A binder for this protein-disulfide reductase from Pristionchus faces a mixed chemical problem. The site combines greasy side chains, which favor being buried, with charged ones, which need water or a partner. How can a 66-residue minibinder satisfy both?

Target sequence: MASILGTVPIHKNHNLLAKDVLAGKLVLFYFSAYWCPPCRRFSKILKKFYIECRLLRPDVEVVFVSSDRSEQEMREYLSIQAEWYYLPFGHSSIPDLSRRFEVGGIPCVVVVSPSGDVISTKGRHEIEFNGETSE

Starting binder: PEVSRRPLRALRILDGWFGGPDPEFGLGAEFPDEVERVAEAVLREVTDPVDRAFLERLLERVRAER

A model of the two together, with the target as the first chain:
């Protein structure tokens, strides 16, 4: 994780450094935007999974990586998300992560191990199908 | 009702991510007490044989990794 974000600023309730809060964590990088209707639908699903997941493994974190077009739009989207981390609007790490993980569309969840290895690029699908096998 | 199925779904998803080819990266490796407690609680409430078999295998692995 440190090799991916290191000293990149990260937010939850206040300014933090990624190296301080993500060290040793399994990280779900959530690429999403409020203007995207499938993203808004998936955010509800991810929130439910995140709440249950944290009861089992408190070392699992979500980092929202916004493709919103303005900081205001991103903050409106944050109001319907869970209390997880997010990258500062417009930070250079946002396009850097998209390139690193070869993200082709949103919503997208990339699951990354504590060592920085990509476990899955299909996290959105895994969460939707395995977590929503019942109606 | 499906209230007990939210933890089951989370266990299945997490087992897929933590249950790869590396046994040191197992679901119970870092937080065995939390995983064991939740799996035992869910096992007391689920009746489906497939779900019960999954939980029993998971508990066996978590207890062996201690």
């Amino acid at each position: 994780m440190a090799s991916i974000l290191g000293t990149v600023p990260i937010h939850k309730n206040h300014n933090l450094l990624a190296k301080d809060v993500l060290a040793g964590k399994l990280v779900l990088f959530y690429f999403s935007a409020y203007w995207c209707p499938p993203c808004r639908r998936f955010s509800k699903i991810l929130k439910k999974f995140y709440i249950e997941c944290r009861l089992l493994r408190p070392d699992v974190e979500v980092v929202f990586v916004s493709s919103d077009r303005s900081e205001q739009e991103m903050r409106e989207y944050l109001s319907i998300q869970a209390e997880w981390y997010y990258l500062p609007f417009g930070h250079s790490s946002i396009p850097d992560l998209s390139r690193r993980f070869e993200v082709g569309g949103i919503p997208c969840v990339v699951v990354v191990s504590p060592s920085g290895d990509v476990i899955s690029t299909k996290g959105r699908h895994e969460i939707e199908f395995n977590g929503e096998t019942s109606e | 009702p499906e209230v007990s199925r939210r933890p089951l779904r989370a266990l299945r998803i997490l087992d897929g991510w933590f249950g790869g080819p590396d046994p040191e990266f197992g679901l119970g490796a870092e937080f065995p007490d939390e995983v064991e407690r939740v799996a035992e609680a869910v096992l007391r409430e689920v009746t489906d044989p497939v779900d019960r078999a999954f939980l029993e295998r998971l508990l066996e692995r978590v207890r062996a990794e201690r």

All structures and binding changes here are computed, not measured, and reflect how a model judges each variant's interface. Each mutant is built on and compared with the running best, initially the starting binder. Residues are the binder's unless marked as the target's.

What happens with Leu55 to Tyr, at a third-helix position that has no steady target contact?

Prediction: Binding becomes far less likely, and the model finds no reliable complex. Contacts do not explain this; the larger ring may disturb the binder's own fold.

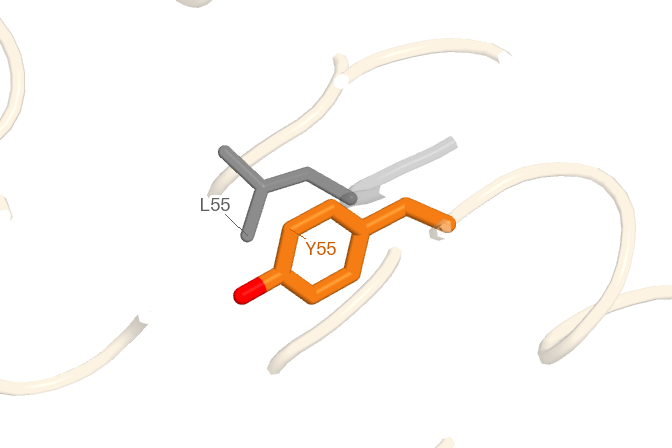
Leu55 to Tyr, with no target residue near enough to draw; close-ups show old side chains gray, new ones orange and target residues blue. In every panel, a dashed line is a polar contact in that particular model; some don't hold up in repeat predictions, and the text doesn't count them.

How does Glu30 to Lys fare, where the loop glutamate grazes target Arg57 and Asp59?

Prediction: The change is expected to boost binding and enters the running best. Lys30 forms a salt bridge with target Asp59, plausibly replacing repulsion with attraction.

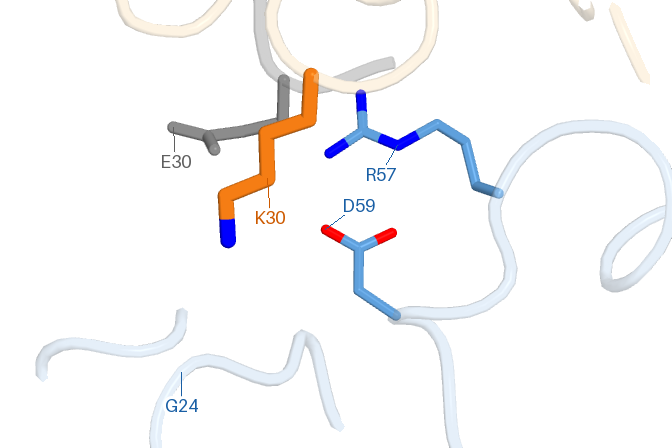
Glu30 to Lys beside target Gly24, Arg57 and Asp59.

What about Pro7 to Arg in the first helix, where proline only brushes target Glu52?

Prediction: Modelled binding holds level, so Pro7 stays. Both Arg7 and Arg6 form salt bridges to target Glu52, but exposed charge pairs may barely repay the cost of shedding water.

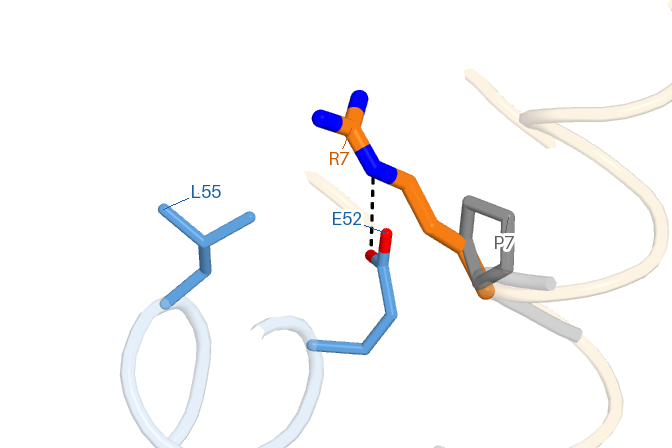
Pro7 to Arg near target Glu52 and Leu55.

Consider Leu14 to Ala, Trp17 to Phe and Val38 to Ala together. Leu14 rests against target Cys53 and Leu56, and Val38 against that same leucine. Trp17 sits among target Leu26, Leu28, Phe49, Val111, Ile119 and Ile127, hydrogen-bonding to target Glu126. What follows?

Prediction: The mutant is far less likely to bind, by the model, with no dependable placement. Shrinking all three probably hollows out the hydrophobic interface, though their shares cannot be separated.

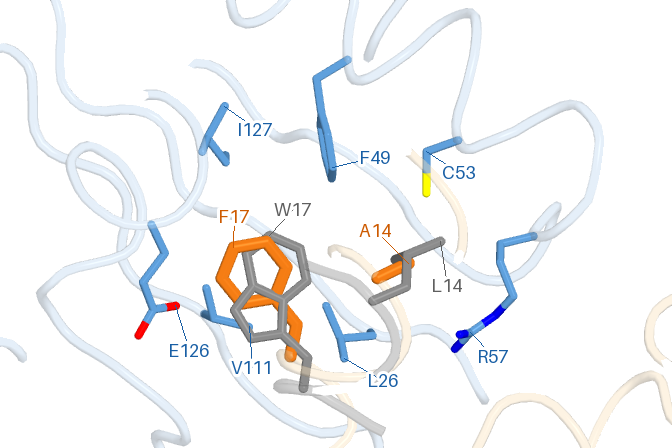
Trp17 to Phe and Leu14 to Ala among target Leu26, Phe49, Cys53, Val111 and Ile127.

Phe18 lies against target Leu26, Arg57 and Val60, while Glu34 skims target Leu55 and Leu56. What do Phe18 to Leu and Glu34 to Phe bring?

Prediction: The pair is predicted to diminish binding and is dropped. Phe34 packs against both target leucines, but Leu18 keeps only target Leu26, and Leu27 loses its hold on target Arg57. The losses seem to outweigh the new packing.

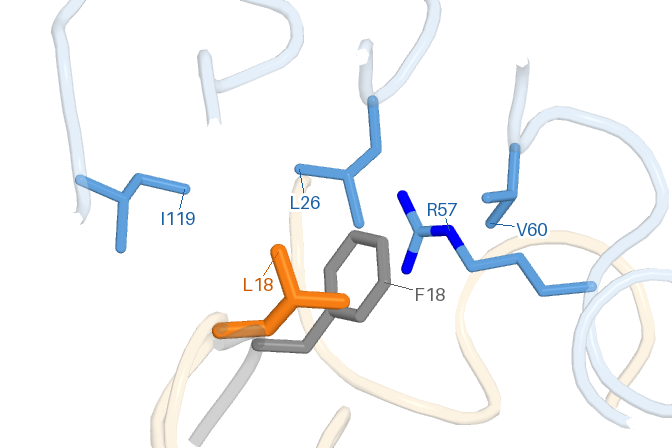
Phe18 to Leu with target Leu26, Arg57, Val60 and Ile119.

Arg9 hydrogen-bonds to the backbone of target Ile127 and leans on target Asn130, which Arg12 just reaches. How do Arg9 to Leu and Arg12 to Gln work out?

Prediction: Computed binding falls steeply, leaving the pose uncertain. Leucine's side chain cannot donate that hydrogen bond, and losing positive charge near an acidic target loop may also hurt.

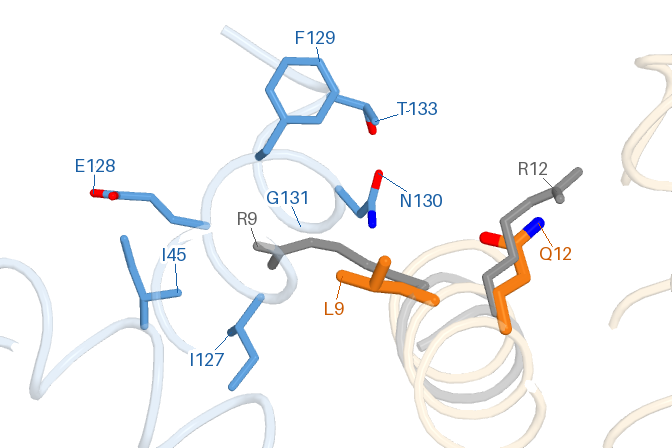
Arg9 to Leu and Arg12 to Gln near target Ile127, Glu128 and Asn130.

Ala10 lightly touches target Phe49, Glu52 and Leu56; Ala29 has no regular target partner. What comes of Ala10 to Gly with Ala29 to Leu?

Prediction: Binding is much less likely, and the model cannot settle on an arrangement. Glycine may loosen the first helix, or leucine may crowd the loop.

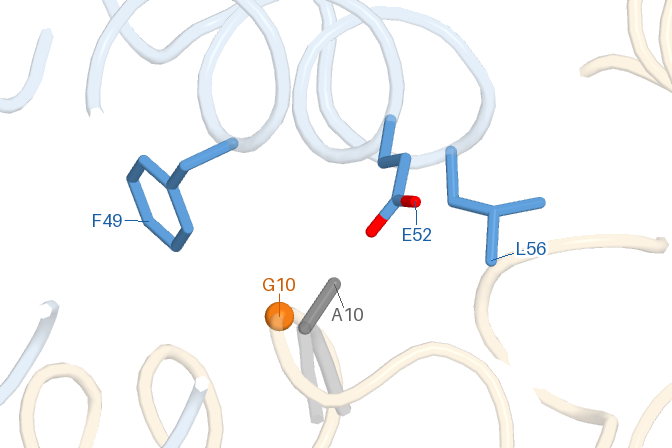
Ala10 to Gly facing target Phe49, Glu52 and Leu56.

Phe31 covers target Arg57, Pro58 and Asp59, Glu34 skims target Leu55 and Leu56, and Val38 meets target Leu56. How do Phe31 to Tyr, Glu34 to Pro and Val38 to Ile combine?

Prediction: Together they boost predicted binding, and all are carried forward. Tyr31 keeps the ring's contacts, Pro34 packs against target Leu56, and Ile38 reaches both target leucines. Fuller hydrophobic coverage may explain the gain, which comes despite losing the Lys30 salt bridge.

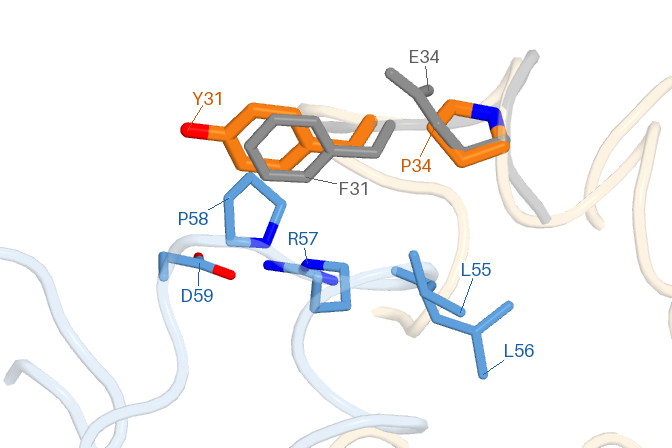
Phe31 to Tyr and Glu34 to Pro along target Leu55 through Asp59.

Pro7 brushes target Glu52, Arg9 meets target Asn130, and Leu27 holds target Arg57 through packing and a backbone hydrogen bond. What of Pro7 to Glu, Arg9 to Ile and Leu27 to Met?

Prediction: The model makes binding far less likely and offers no trustworthy pose. Glu7 could repel target Glu52, and Arg9 is again removed, but no single cause is isolated.

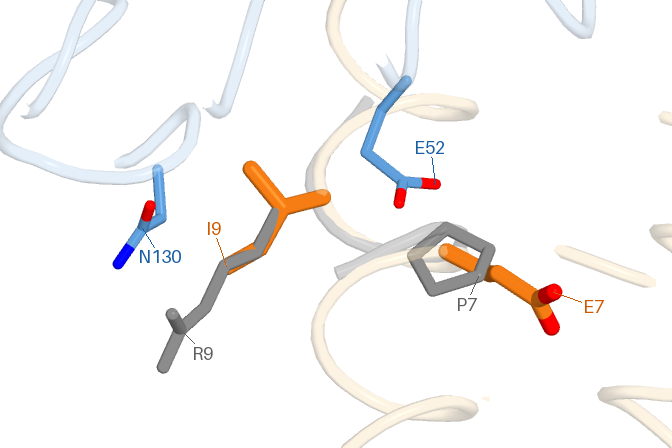
Arg9 to Ile and Pro7 to Glu, overlaid on the earlier design's pose, with target Glu52 and Asn130.

Leu11 contacts target Leu56; Phe25 contacts target Leu26, Ser113, Pro114 and Ile119; Lys30 grazes target Gly24, Arg57 and Asp59. Where do Leu11 to Met, Phe25 to Tyr and Lys30 to Asp lead?

Prediction: They sharply diminish modelled binding, with no convincing complex. Asp30 returns negative charge near target Asp59, though the other changes could also disrupt packing.

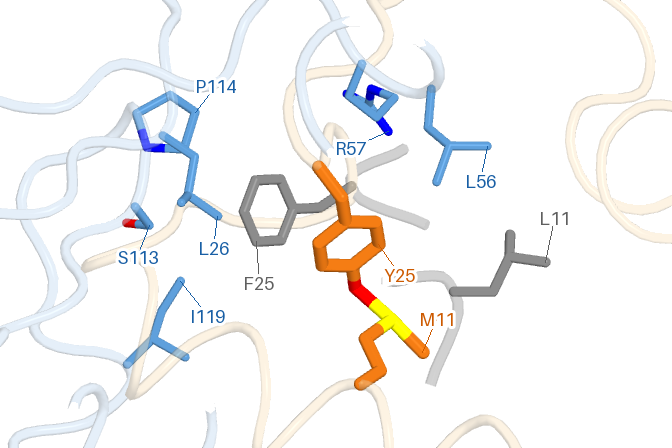
Phe25 to Tyr and Leu11 to Met, overlaid on the earlier design's pose, near target Leu26, Leu56, Pro114 and Ile119.

What does Tyr31 to Val do, where the ring spans target Arg57, Pro58 and Asp59?

Prediction: This change alone is predicted to diminish binding greatly. Val31 reaches only target Pro58, and new hydrogen bonds from Arg9 to the target backbone do not compensate. A broad ring appears necessary to cover this loop.

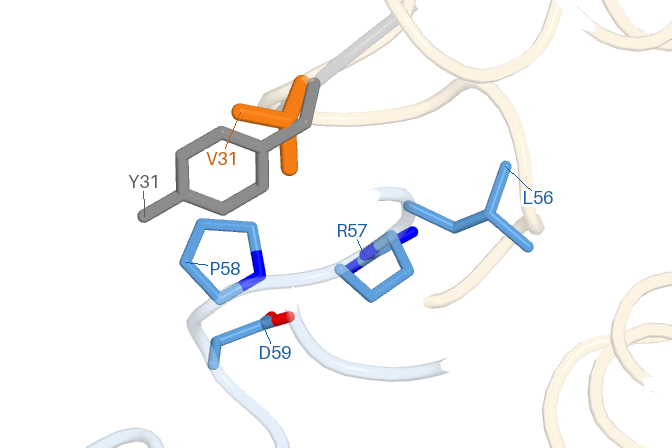
Tyr31 to Val beside target Leu56, Arg57, Pro58 and Asp59.

Ile13 rests on target Phe49 and Asn130. How does Ile13 to Pro turn out?

Prediction: The computed chance of binding drops heavily, and no firm pose emerges. Proline lacks a backbone amide hydrogen and probably distorts the helix carrying Leu14, Trp17 and Phe18.

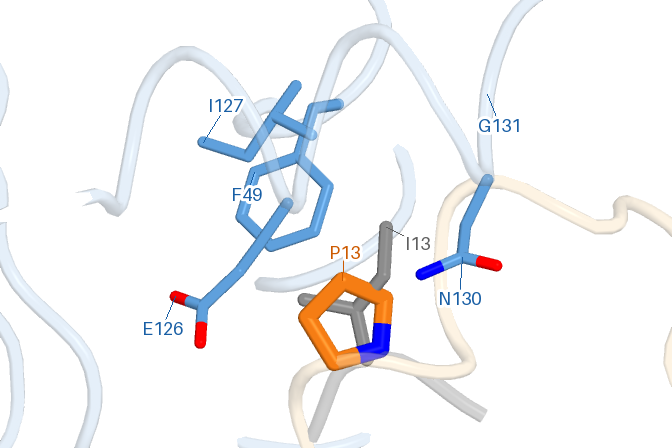
Ile13 to Pro near target Phe49, Glu126, Ile127 and Asn130.

Trp17 fills the pocket around target Phe49 and Val111, and Tyr31 covers target Arg57 through Asp59. What results from Trp17 to Leu with Tyr31 to Asp?

Prediction: The mutant is much less likely to bind, by the model. Leu17 touches only target Glu126, and Asp31 has no lasting contact. A new salt bridge from Arg9 to target Glu135 apparently cannot replace the lost ring packing.

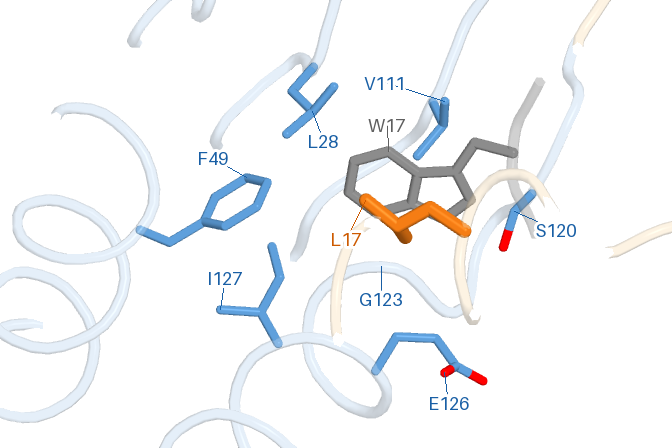
Trp17 to Leu among target Leu28, Phe49, Val111, Glu126 and Ile127.

Pro7 brushes target Glu52, and Gly16 makes no steady contact. What happens with Pro7 to Arg plus Gly16 to Arg?

Prediction: The pair is expected to boost binding and joins the running best. Arg6 and Arg7 bridge to target Glu52, and Arg16 to target Glu126. Arg7 alone was neutral earlier, suggesting that Arg16 helps through charge or helix stability, but it is never tested alone.

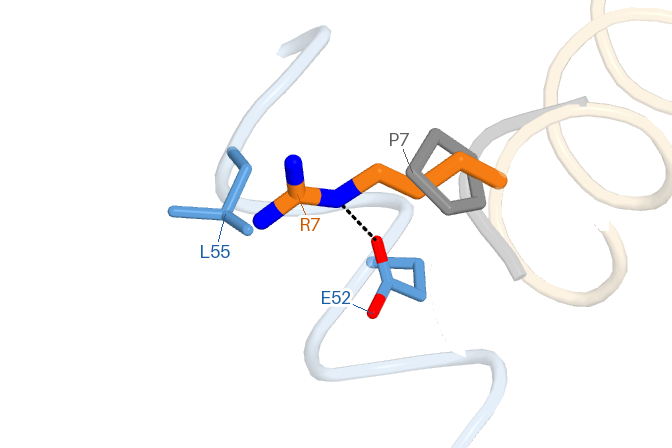
Pro7 to Arg with target Glu52 and Leu55.

What is the effect of Leu11 to Ala, where leucine packs against target Leu56?

Prediction: Binding becomes far less likely in the model. Ala11 scarcely reaches target Leu56, and both Leu27 and Tyr31 lose target Arg57. Leu11 may therefore help position the wider interface.

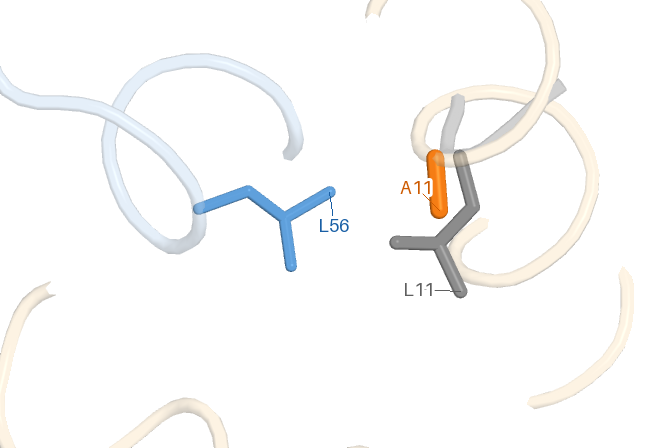
Leu11 to Ala opposite target Leu56.

And Ile13 to Met, where isoleucine now touches target Phe49?

Prediction: Expected binding is essentially unchanged, so Ile13 remains. Met13 keeps that contact and adds target Glu126, while Arg6 approaches the like charge of target Lys48. The position seems to accommodate different shapes.

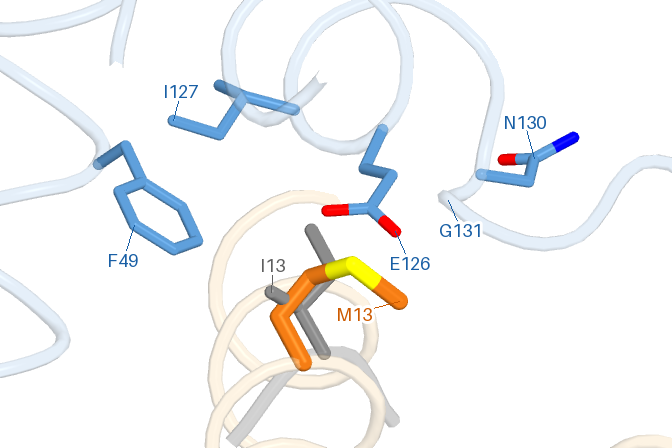
Ile13 to Met near target Phe49, Glu126 and Ile127.

With Ile13 on target Phe49 and Glu24 lacking a steady partner, how do Ile13 to Thr and Glu24 to Lys fare?

Prediction: The model sees little difference in binding, and neither is kept. Thr13 still meets target Phe49, and Lys24 finds no partner. Arg16 loses its salt bridge, suggesting that this pairing is not essential.

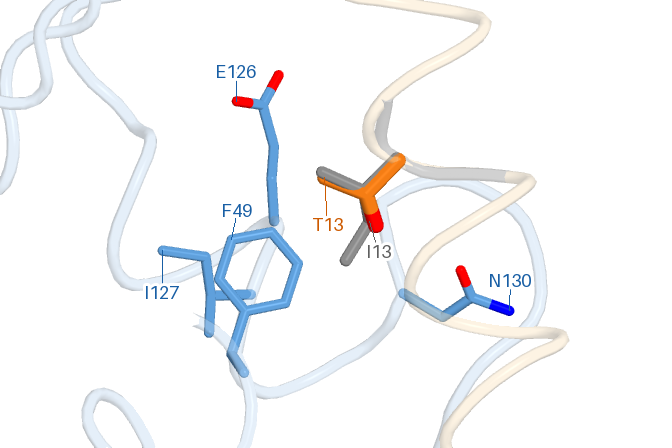
Ile13 to Thr with target Phe49, Glu126, Ile127 and Asn130.

What if Ile13 to Thr, again facing target Phe49, accompanies Glu65 to Ala, at a third-helix position without steady target contact?

Prediction: This combination diminishes predicted binding and is set aside. Thr13 retains target Phe49 and Ala65 stays unengaged, so the contacts leave the decline unexplained.

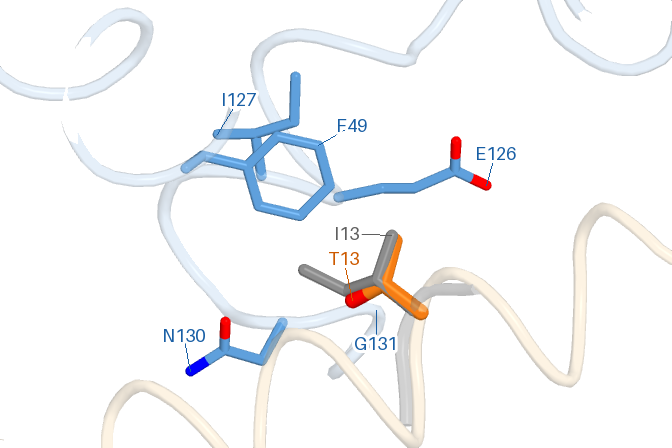
Ile13 to Thr amid target Phe49, Glu126, Ile127, Asn130 and Gly131.

Arg5 forms a salt bridge with target Glu135, and Leu27 packs and hydrogen-bonds against target Arg57. What follows from Arg5 to Leu and Leu27 to Thr?

Prediction: A large loss of binding is expected. Neither new residue holds a target contact, and Tyr31 also leaves target Arg57. Loosening the loop, losing the charge pair, or both could be responsible.

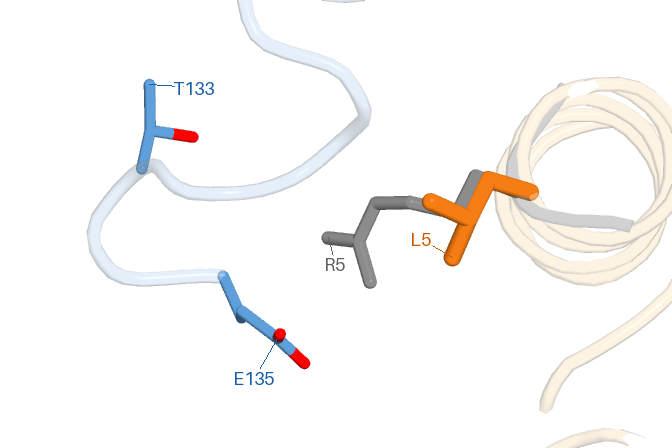
Arg5 to Leu near target Thr133 and Glu135.

The overall best carries Pro7 to Arg, Gly16 to Arg, Glu30 to Lys, Phe31 to Tyr, Glu34 to Pro and Val38 to Ile. By the model, it is far more likely to bind than the start, and its interface is confidently predicted.

Final binder: PEVSRRRLRALRILDRWFGGPDPEFGLGAKYPDPVERIAEAVLREVTDPVDRAFLERLLERVRAER

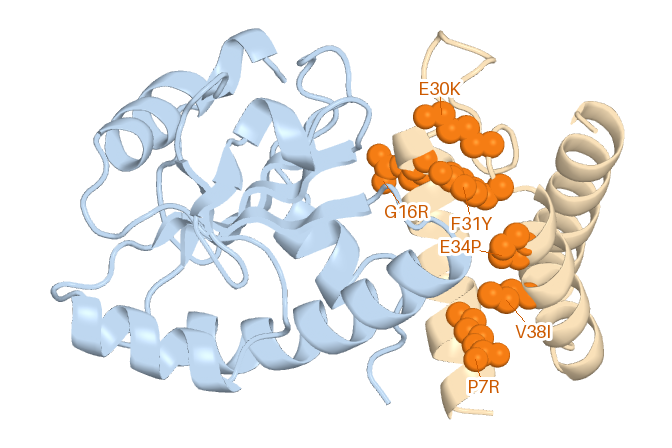
The final complex, with the target pale blue, the binder pale orange and side chains that differ from the start as orange spheres.

For this target, the predictions favor a well-filled hydrophobic center. Trp17 occupies the pocket around target Phe49 and Val111, Phe18 covers target Leu26 and Val60, and Leu11, Leu14, Pro34 and Ile38 surround target Leu56. The target's Arg57 to Asp59 loop favors an aromatic ring at binder position 31, with Leu27 alongside. Single changes support the need for bulk at positions 11 and 31; evidence for the others comes from contacts and combined changes.

Around the rim, the predictions favor arginines at 5, 6, 7, 9 and 16 facing target glutamates, and lysine at 30 near target Asp59, although an extra salt bridge does not always help. They disfavor shrinking the central side chains, putting proline at the otherwise fairly tolerant position 13, and probably placing acids opposite the target's acids. Even binder Leu55, away from the interface, is best spared a tyrosine.